Substitutions in a nanobody directed against a HIT domain-containing protein

The target was a HIT domain-containing protein from Pseudomonadota.

Target sequence: MFKLNNRIEQDSFLVKEYNNFQIRIMDVSEVFWVILIPTKINLVELSDLDINERNYLLNFIIELGDFLKSKGRYDKTNIGMLGNVVSQLHLHLVLRKKSDPAWPSPVWGYNFKIKIDENSKTNRSNLILQFSKKYLKFYKNKIT

Starting nanobody sequence: EVQLVESGGGLVQAGGSLRLSCVASGITRIARFMAWYRQPPGNERDWVATIALAGTAYADSVKGRFTVSRDNAKNTLYLQMNSLEPEDTATYYCWDGIRDIWGQGTLVTVSS

Modelled complex:
Amino acid sequence: MFKLNNRIEQDSFLVKEYNNFQIRIMDVSEVFWVILIPTKINLVELSDLDINERNYLLNFIIELGDFLKSKGRYDKTNIGMLGNVVSQLHLHLVLRKKSDPAWPSPVWGYNFKIKIDENSKTNRSNLILQFSKKYLKFYKNKIT
Amino acid sequence: EVQLVESGGGLVQAGGSLRLSCVASGITRIARFMAWYRQPPGNERDWVATIALAGTAYADSVKGRFTVSRDNAKNTLYLQMNSLEPEDTATYYCWDGIRDIWGQGTLVTVSS
Repeated sequence: MFKLNNRIEQDSFLVKEYNNFQIRIMDVSEVFWVILIPTKINLVELSDLDINERNYLLNFIIELGDFLKSKGRYDKTNIGMLGNVVSQLHLHLVLRKKSDPAWPSPVWGYNFKIKIDENSKTNRSNLILQFSKKYLKFYKNKIT
Repeated sequence: EVQLVESGGGLVQAGGSLRLSCVASGITRIARFMAWYRQPPGNERDWVATIALAGTAYADSVKGRFTVSRDNAKNTLYLQMNSLEPEDTATYYCWDGIRDIWGQGTLVTVSS
């Protein structure tokens, strides 16, 4: 049975769970920070996913990043994985502004001080859901 | 301001072909996630075809007859429609799936 890592659960909010992955937003006001967690058990590295699962996740996160960037005044998307602290496989998508407090450094290791408020949480969640609904409709039709 | 303008519609005999174009303006590059929809007279808007980073997808009613493609140098999305049937009669709309914007449509009429 899949179990979300406690640190991820404590540090983020669920936006949506699909059959094979969760989309969550980090509890950080200063940056729009999304994580994707494949819900298959015992995943640590991308190589633990088969090629179709990897391709799906990578294409999804790329296009989600493009969508979210288009909805705000963002300078860059950052996409990555680390896993040094939390080994459960999870992919990061971070919308960056030159004005954000970690710029130009990656967000990992930066001490963000402001928790997300309810308005931002709702707005960020709604944007993610708006894209995800249309992308999953496309993907469903592609595989059939 | 980003705008999508469809063209290439018209009257065509059943069995014929048309190529629709959707030109994007106000941007340097057309979105990677784009689609064609159509609205038959008196009906709701139906999905036709999508092009995305992962590839293309088609409604069952148009598979094998329609092809979606893009030309990034011209900021243009295309819909090649072959073996047209009267049931393909509709206003065809271009949709930018990243910006969630629509063109104003181009009418295709297929006569029997």

Structures and outcomes alike were computed, with prediction rather than an assay deciding each verdict.

1. The first design carried the substitutions R32K/L53N. In the starting nanobody, R32 of CDR1 grazed target E63 and D66, while L53 of CDR2 lay against target N59, I62 and E63, its backbone hydrogen-bonded to E63. Predicted affinity was greatly diminished, and the starting sequence remained the working design. No reliable complex emerged, possibly because asparagine could not replace leucine's nonpolar contact.

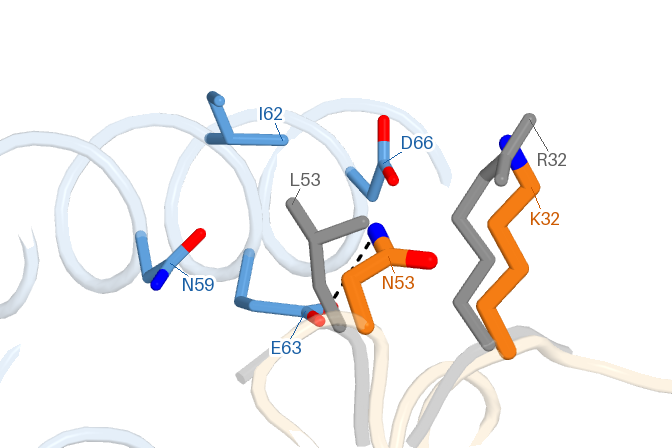
R32K/L53N beside target N59, I62, E63 and D66, with old side chains gray, new ones orange and target residues blue. Only one of the repeated predictions is pictured each time, with dashes for its possible hydrogen bonds; some don't hold up in repeat predictions, and the text doesn't count them.

2. A52V/L53Y enlarged two CDR2 residues: A52, which rested on target F138, and the leucine beside target I62. Their effect was to weaken predicted binding severely. The nanobody could not be placed with confidence, which may reflect crowding at either position.

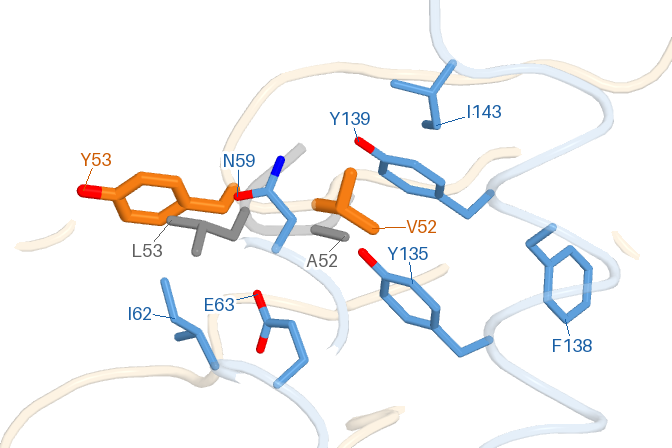
A52V/L53Y with target residues including I62, E63 and F138.

3. L53Q/A54N put amides in place of the same leucine and of A54, which touched target N59 and F138. With this pair, modelled binding suffered heavily. No dependable contacts could be assigned, but burying polar groups without partners would be a plausible cost.

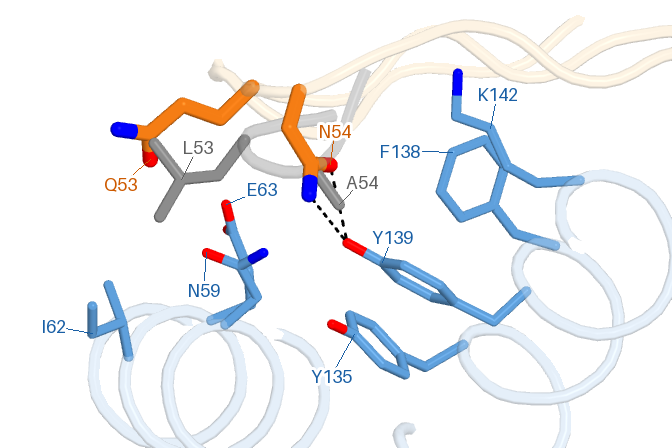
L53Q/A54N with target residues including N59, I62 and F138.

4. F33L/L53V shortened the leucine and replaced F33 of CDR1, which sat among target F131, K134, Y135 and F138. The prediction was for far weaker binding than in the working design. The binding mode was uncertain although both residues stayed hydrophobic, suggesting that shape or reach also mattered.

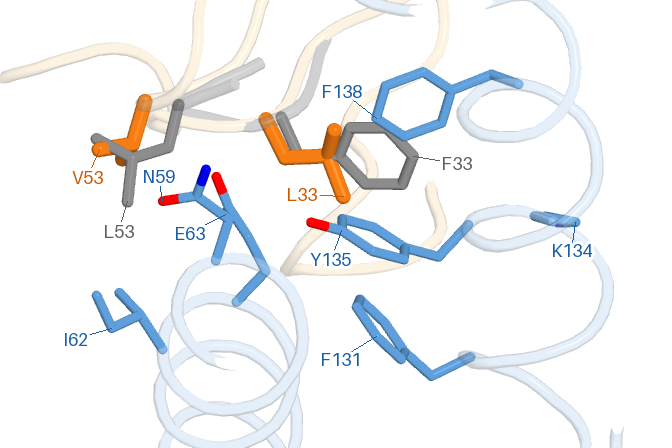
F33L/L53V with target residues including I62, F131, Y135 and F138.

5. A52L/L53R replaced the alanine on target F138 and the leucine on target N59, I62 and E63. Expected affinity fell far below that of the working design. Arginine could in principle have paired with target E63, but no convincing complex formed, perhaps because of the added bulk.

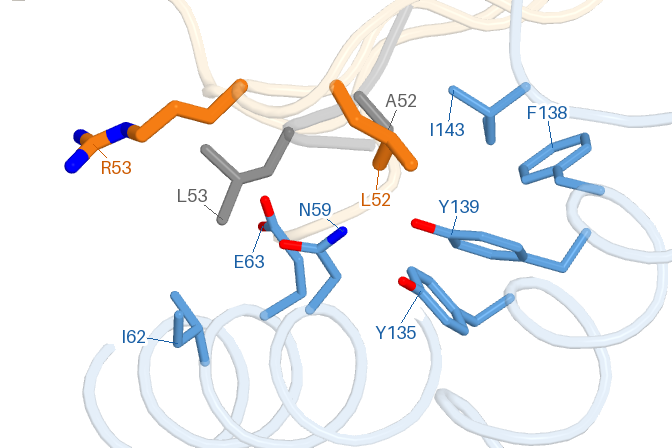
A52L/L53R with target residues including I62, E63 and F138.

6. A54V/G55K altered the alanine contacting target N59 and F138, and a glycine that brushed target F138 and K142. What this did to predicted binding was weaken it sharply. The interface was left undefined, and this stretch of CDR2 may have needed small residues to keep its shape.

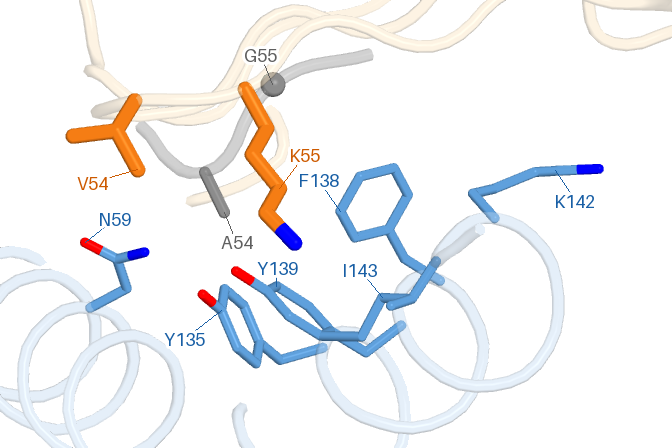
A54V/G55K with target residues including N59, F138 and K142.

7. A52N/A54H gave larger, polar side chains to both of these alanines adjoining target F138. Here computed binding suffered greatly. No trustworthy arrangement was found, consistent with limited room between CDR2 and the target, though neither substitution was tested alone.

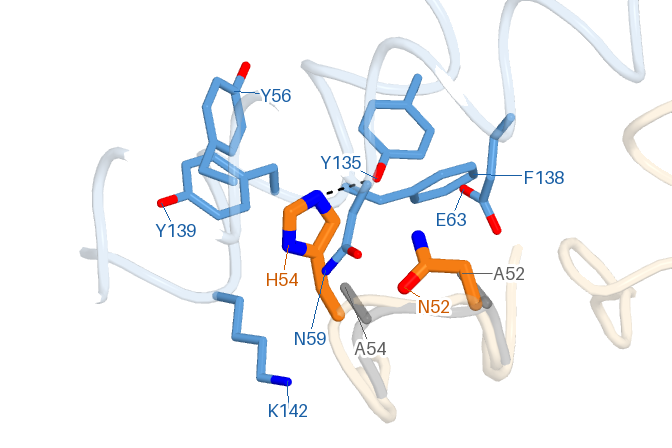
A52N/A54H with target residues including N59, F138 and Y139.

8. F33G/G97N removed the ring lying against target F131, Y135 and F138, and added a side chain to a CDR3 glycine that skimmed target F67. Binding was predicted to be much weaker. The model settled on no clear complex, and loss of aromatic packing was one likely cause.

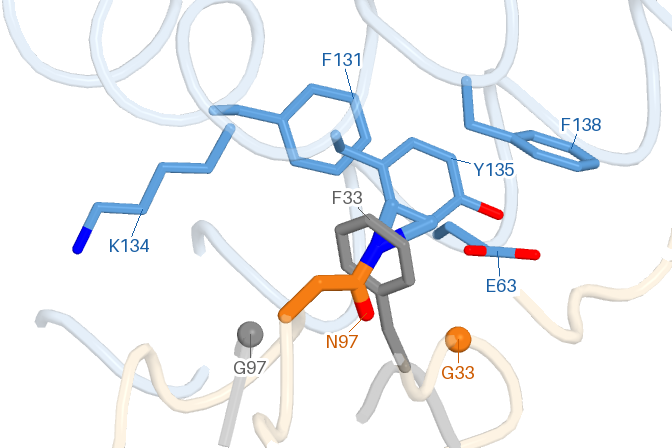
F33G/G97N with target residues including F131, Y135 and F138.

9. T28D/D100E changed a CDR1 threonine with no consistent target contact and lengthened a CDR3 aspartate that formed a salt bridge with target K134. Predicted affinity improved, and both substitutions entered the working design. E100 kept that bridge, added another to target K71, hydrogen-bonded to target Q130 and leaned on target F67. The backbone of binder G97 also gained a hydrogen bond to target K134. Glutamate's longer reach was a plausible explanation, as D28 still made no steady contact, but the two effects were not separated.

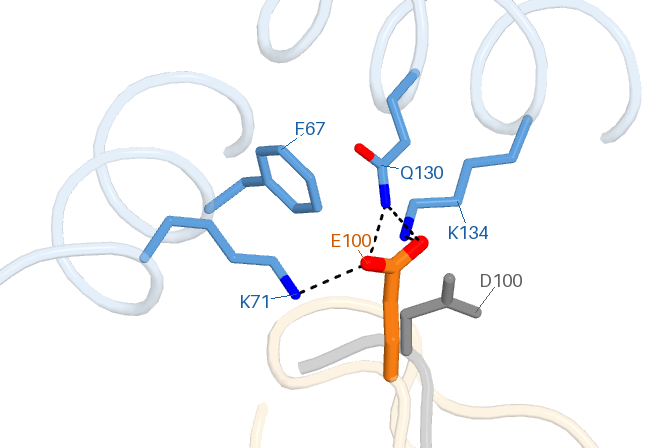
D100E with target F67, K71, Q130 and K134.

10. T56I/A57T replaced a CDR2 threonine in marginal contact with target F138 and K142, and an alanine lying against target F138, N141 and K142. The effect was to strengthen predicted binding, and the pair was carried forward. T57 rested on target Y139, which I56 only grazed. Binder T50 also met Y139, binder F33 gained contact with target Y135 relative to design 9, and binder W47 moved from target N141 to F138. Binder A52 and A54 lost their contact with F138. The benefit may have come from this broader resettling around the target's aromatic rings.

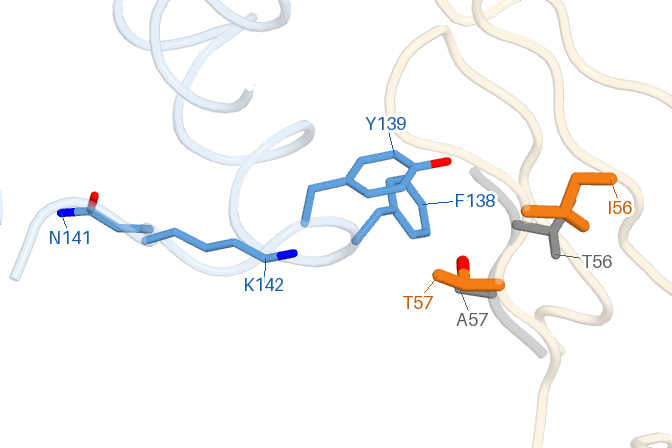
T56I/A57T with target F138, Y139, N141 and K142.

11. F33D/E100Y replaced the ring contacting target F131, Y135 and F138, and the glutamate engaging target F67, K71, Q130 and K134. In this case modelled binding suffered severely. No reliable complex was obtained. Placing a charge among aromatic rings was probably costly, and the tyrosine's own effect could not be judged.

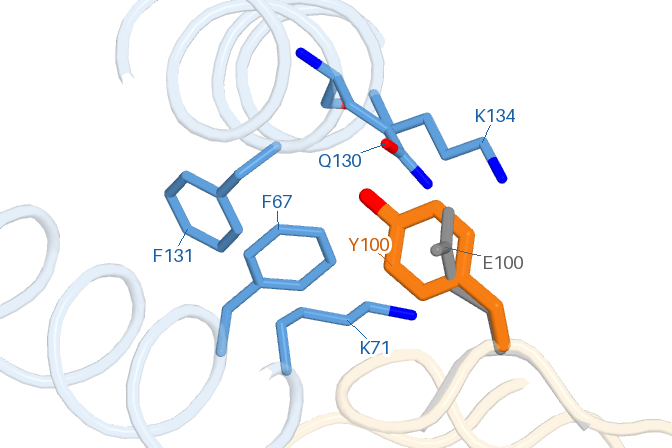
E100Y, laid onto the earlier design's pose, with target F67, K71, Q130, F131 and K134.

12. G97A/E100I added a methyl group to the glycine near target F67 and replaced the glutamate bridging target K71 and K134. The computed verdict was far weaker binding than in the working design. The nanobody's placement was uncertain. Isoleucine may have given up the salt bridges without enough packing in return, or alanine may have strained CDR3.

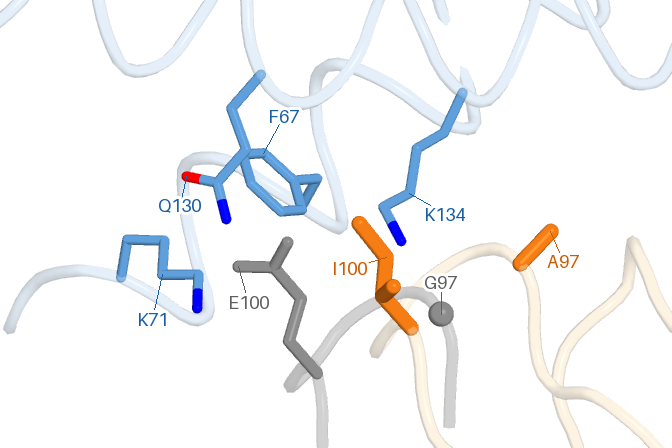
G97A/E100I with target F67, K71, Q130 and K134.

13. F33S/T50D changed the phenylalanine in the target's aromatic cluster and a CDR2 threonine resting on target F138 and Y139. Expected affinity was greatly diminished. No clear interface remained, and a small hydroxyl side chain and a carboxylate both seemed poor partners for these rings.

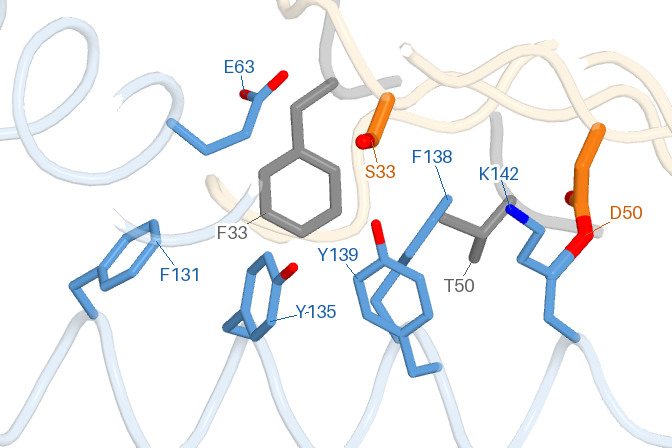
F33S/T50D with target residues including F131, Y135, F138 and Y139.

14. L53S/I98L altered the leucine beside target I62, and a CDR3 isoleucine that touched target D66 and F67 and made a backbone hydrogen bond to target S70. Together they weakened predicted binding drastically. New contacts could not be established. Serine's loss of nonpolar surface was a likely cause, though altered branching at binder position 98 may have contributed.

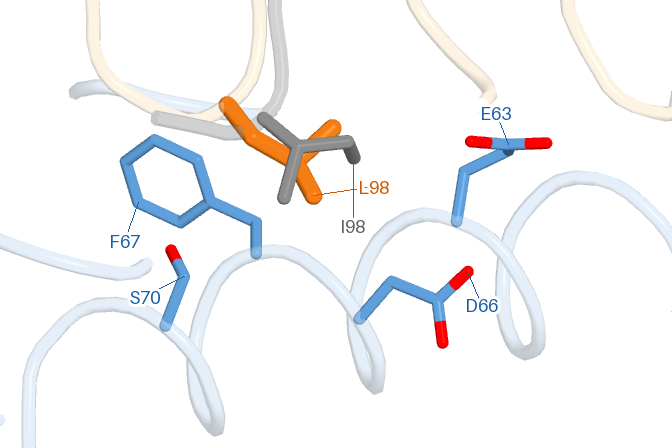
I98L with target E63, D66, F67 and S70.

15. T57V/E100W replaced the threonine on target Y139 and the glutamate that contacted target F67 and Q130 and paired with target K71 and K134. With these substitutions predicted binding improved, giving a new working design. V57 stayed on Y139, while W100 spread across target F67, Q130, F131 and K134. Binder framework residue Y37 gained a hydrogen bond to target K134, whereas binder I98 lost its contacts with target F67 and S70. The broad indole may have more than repaid the lost salt bridges, although valine's share was not isolated.

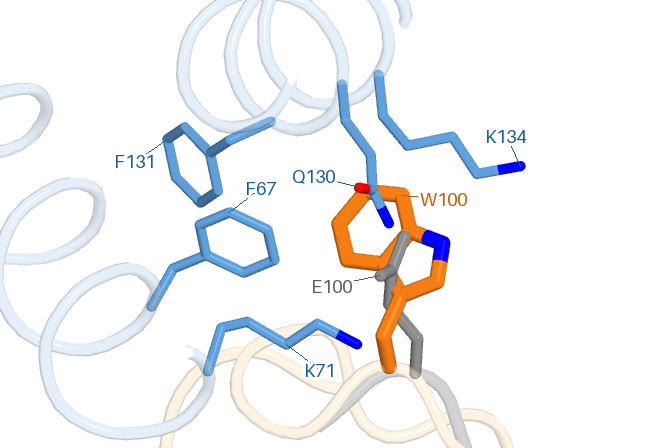
E100W with target F67, K71, Q130, F131 and K134.

16. F33M/G55A changed the phenylalanine against target F131, Y135 and F138, and a glycine whose backbone now hydrogen-bonded to target Y139. The prediction was for much weaker binding than in the working design. No dependable complex resulted. Methionine may have been a poor substitute for a flat ring, or alanine may have disturbed the CDR2 backbone.

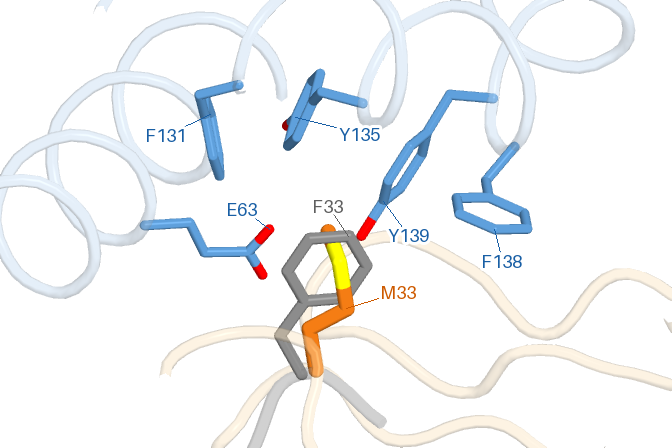
F33M with target residues including F131, Y135 and F138.

The best design overall was design 15, which carried T28D/T56I/A57V/D100W relative to the start. It was predicted to bind far better than the starting nanobody, through a confidently modelled interface.

Final sequence: EVQLVESGGGLVQAGGSLRLSCVASGIDRIARFMAWYRQPPGNERDWVATIALAGIVYADSVKGRFTVSRDNAKNTLYLQMNSLEPEDTATYYCWDGIRWIWGQGTLVTVSS

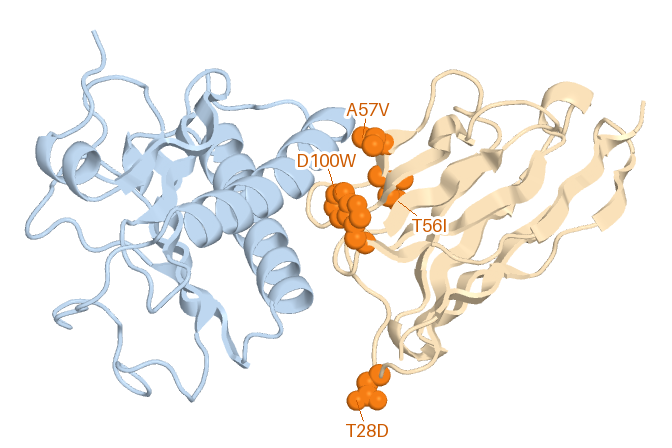
The final complex, with the target pale blue, the binder pale orange and side chains differing from the start as orange spheres.

The predictions favored a binder that covered the target's aromatic residues with closely fitting, largely nonpolar groups. Binder F33 met target F131, Y135 and F138, with binder W47 and T50 also on F138. Small CDR2 residues (T50, A52, A54, G55 and V57) gathered around target Y139, with A52 and G55 supplying backbone hydrogen bonds, while binder L53 covered target N59, I62 and E63. Binder Y37 and W95 engaged target K134, and binder I98 lay on target D66. At binder position 100, the favored designs had a side chain reaching target F67, Q130 and K134: glutamate or, in the best, tryptophan.

The predictions disfavored every design that replaced binder F33 or L53, or enlarged binder A52, A54, G55 or G97. Because all substitutions came in pairs, these were cautions rather than proven requirements of single positions. They pointed to keeping the phenylalanine and leucine, and to avoiding added bulk or charge where CDR2 pressed against the target's rings.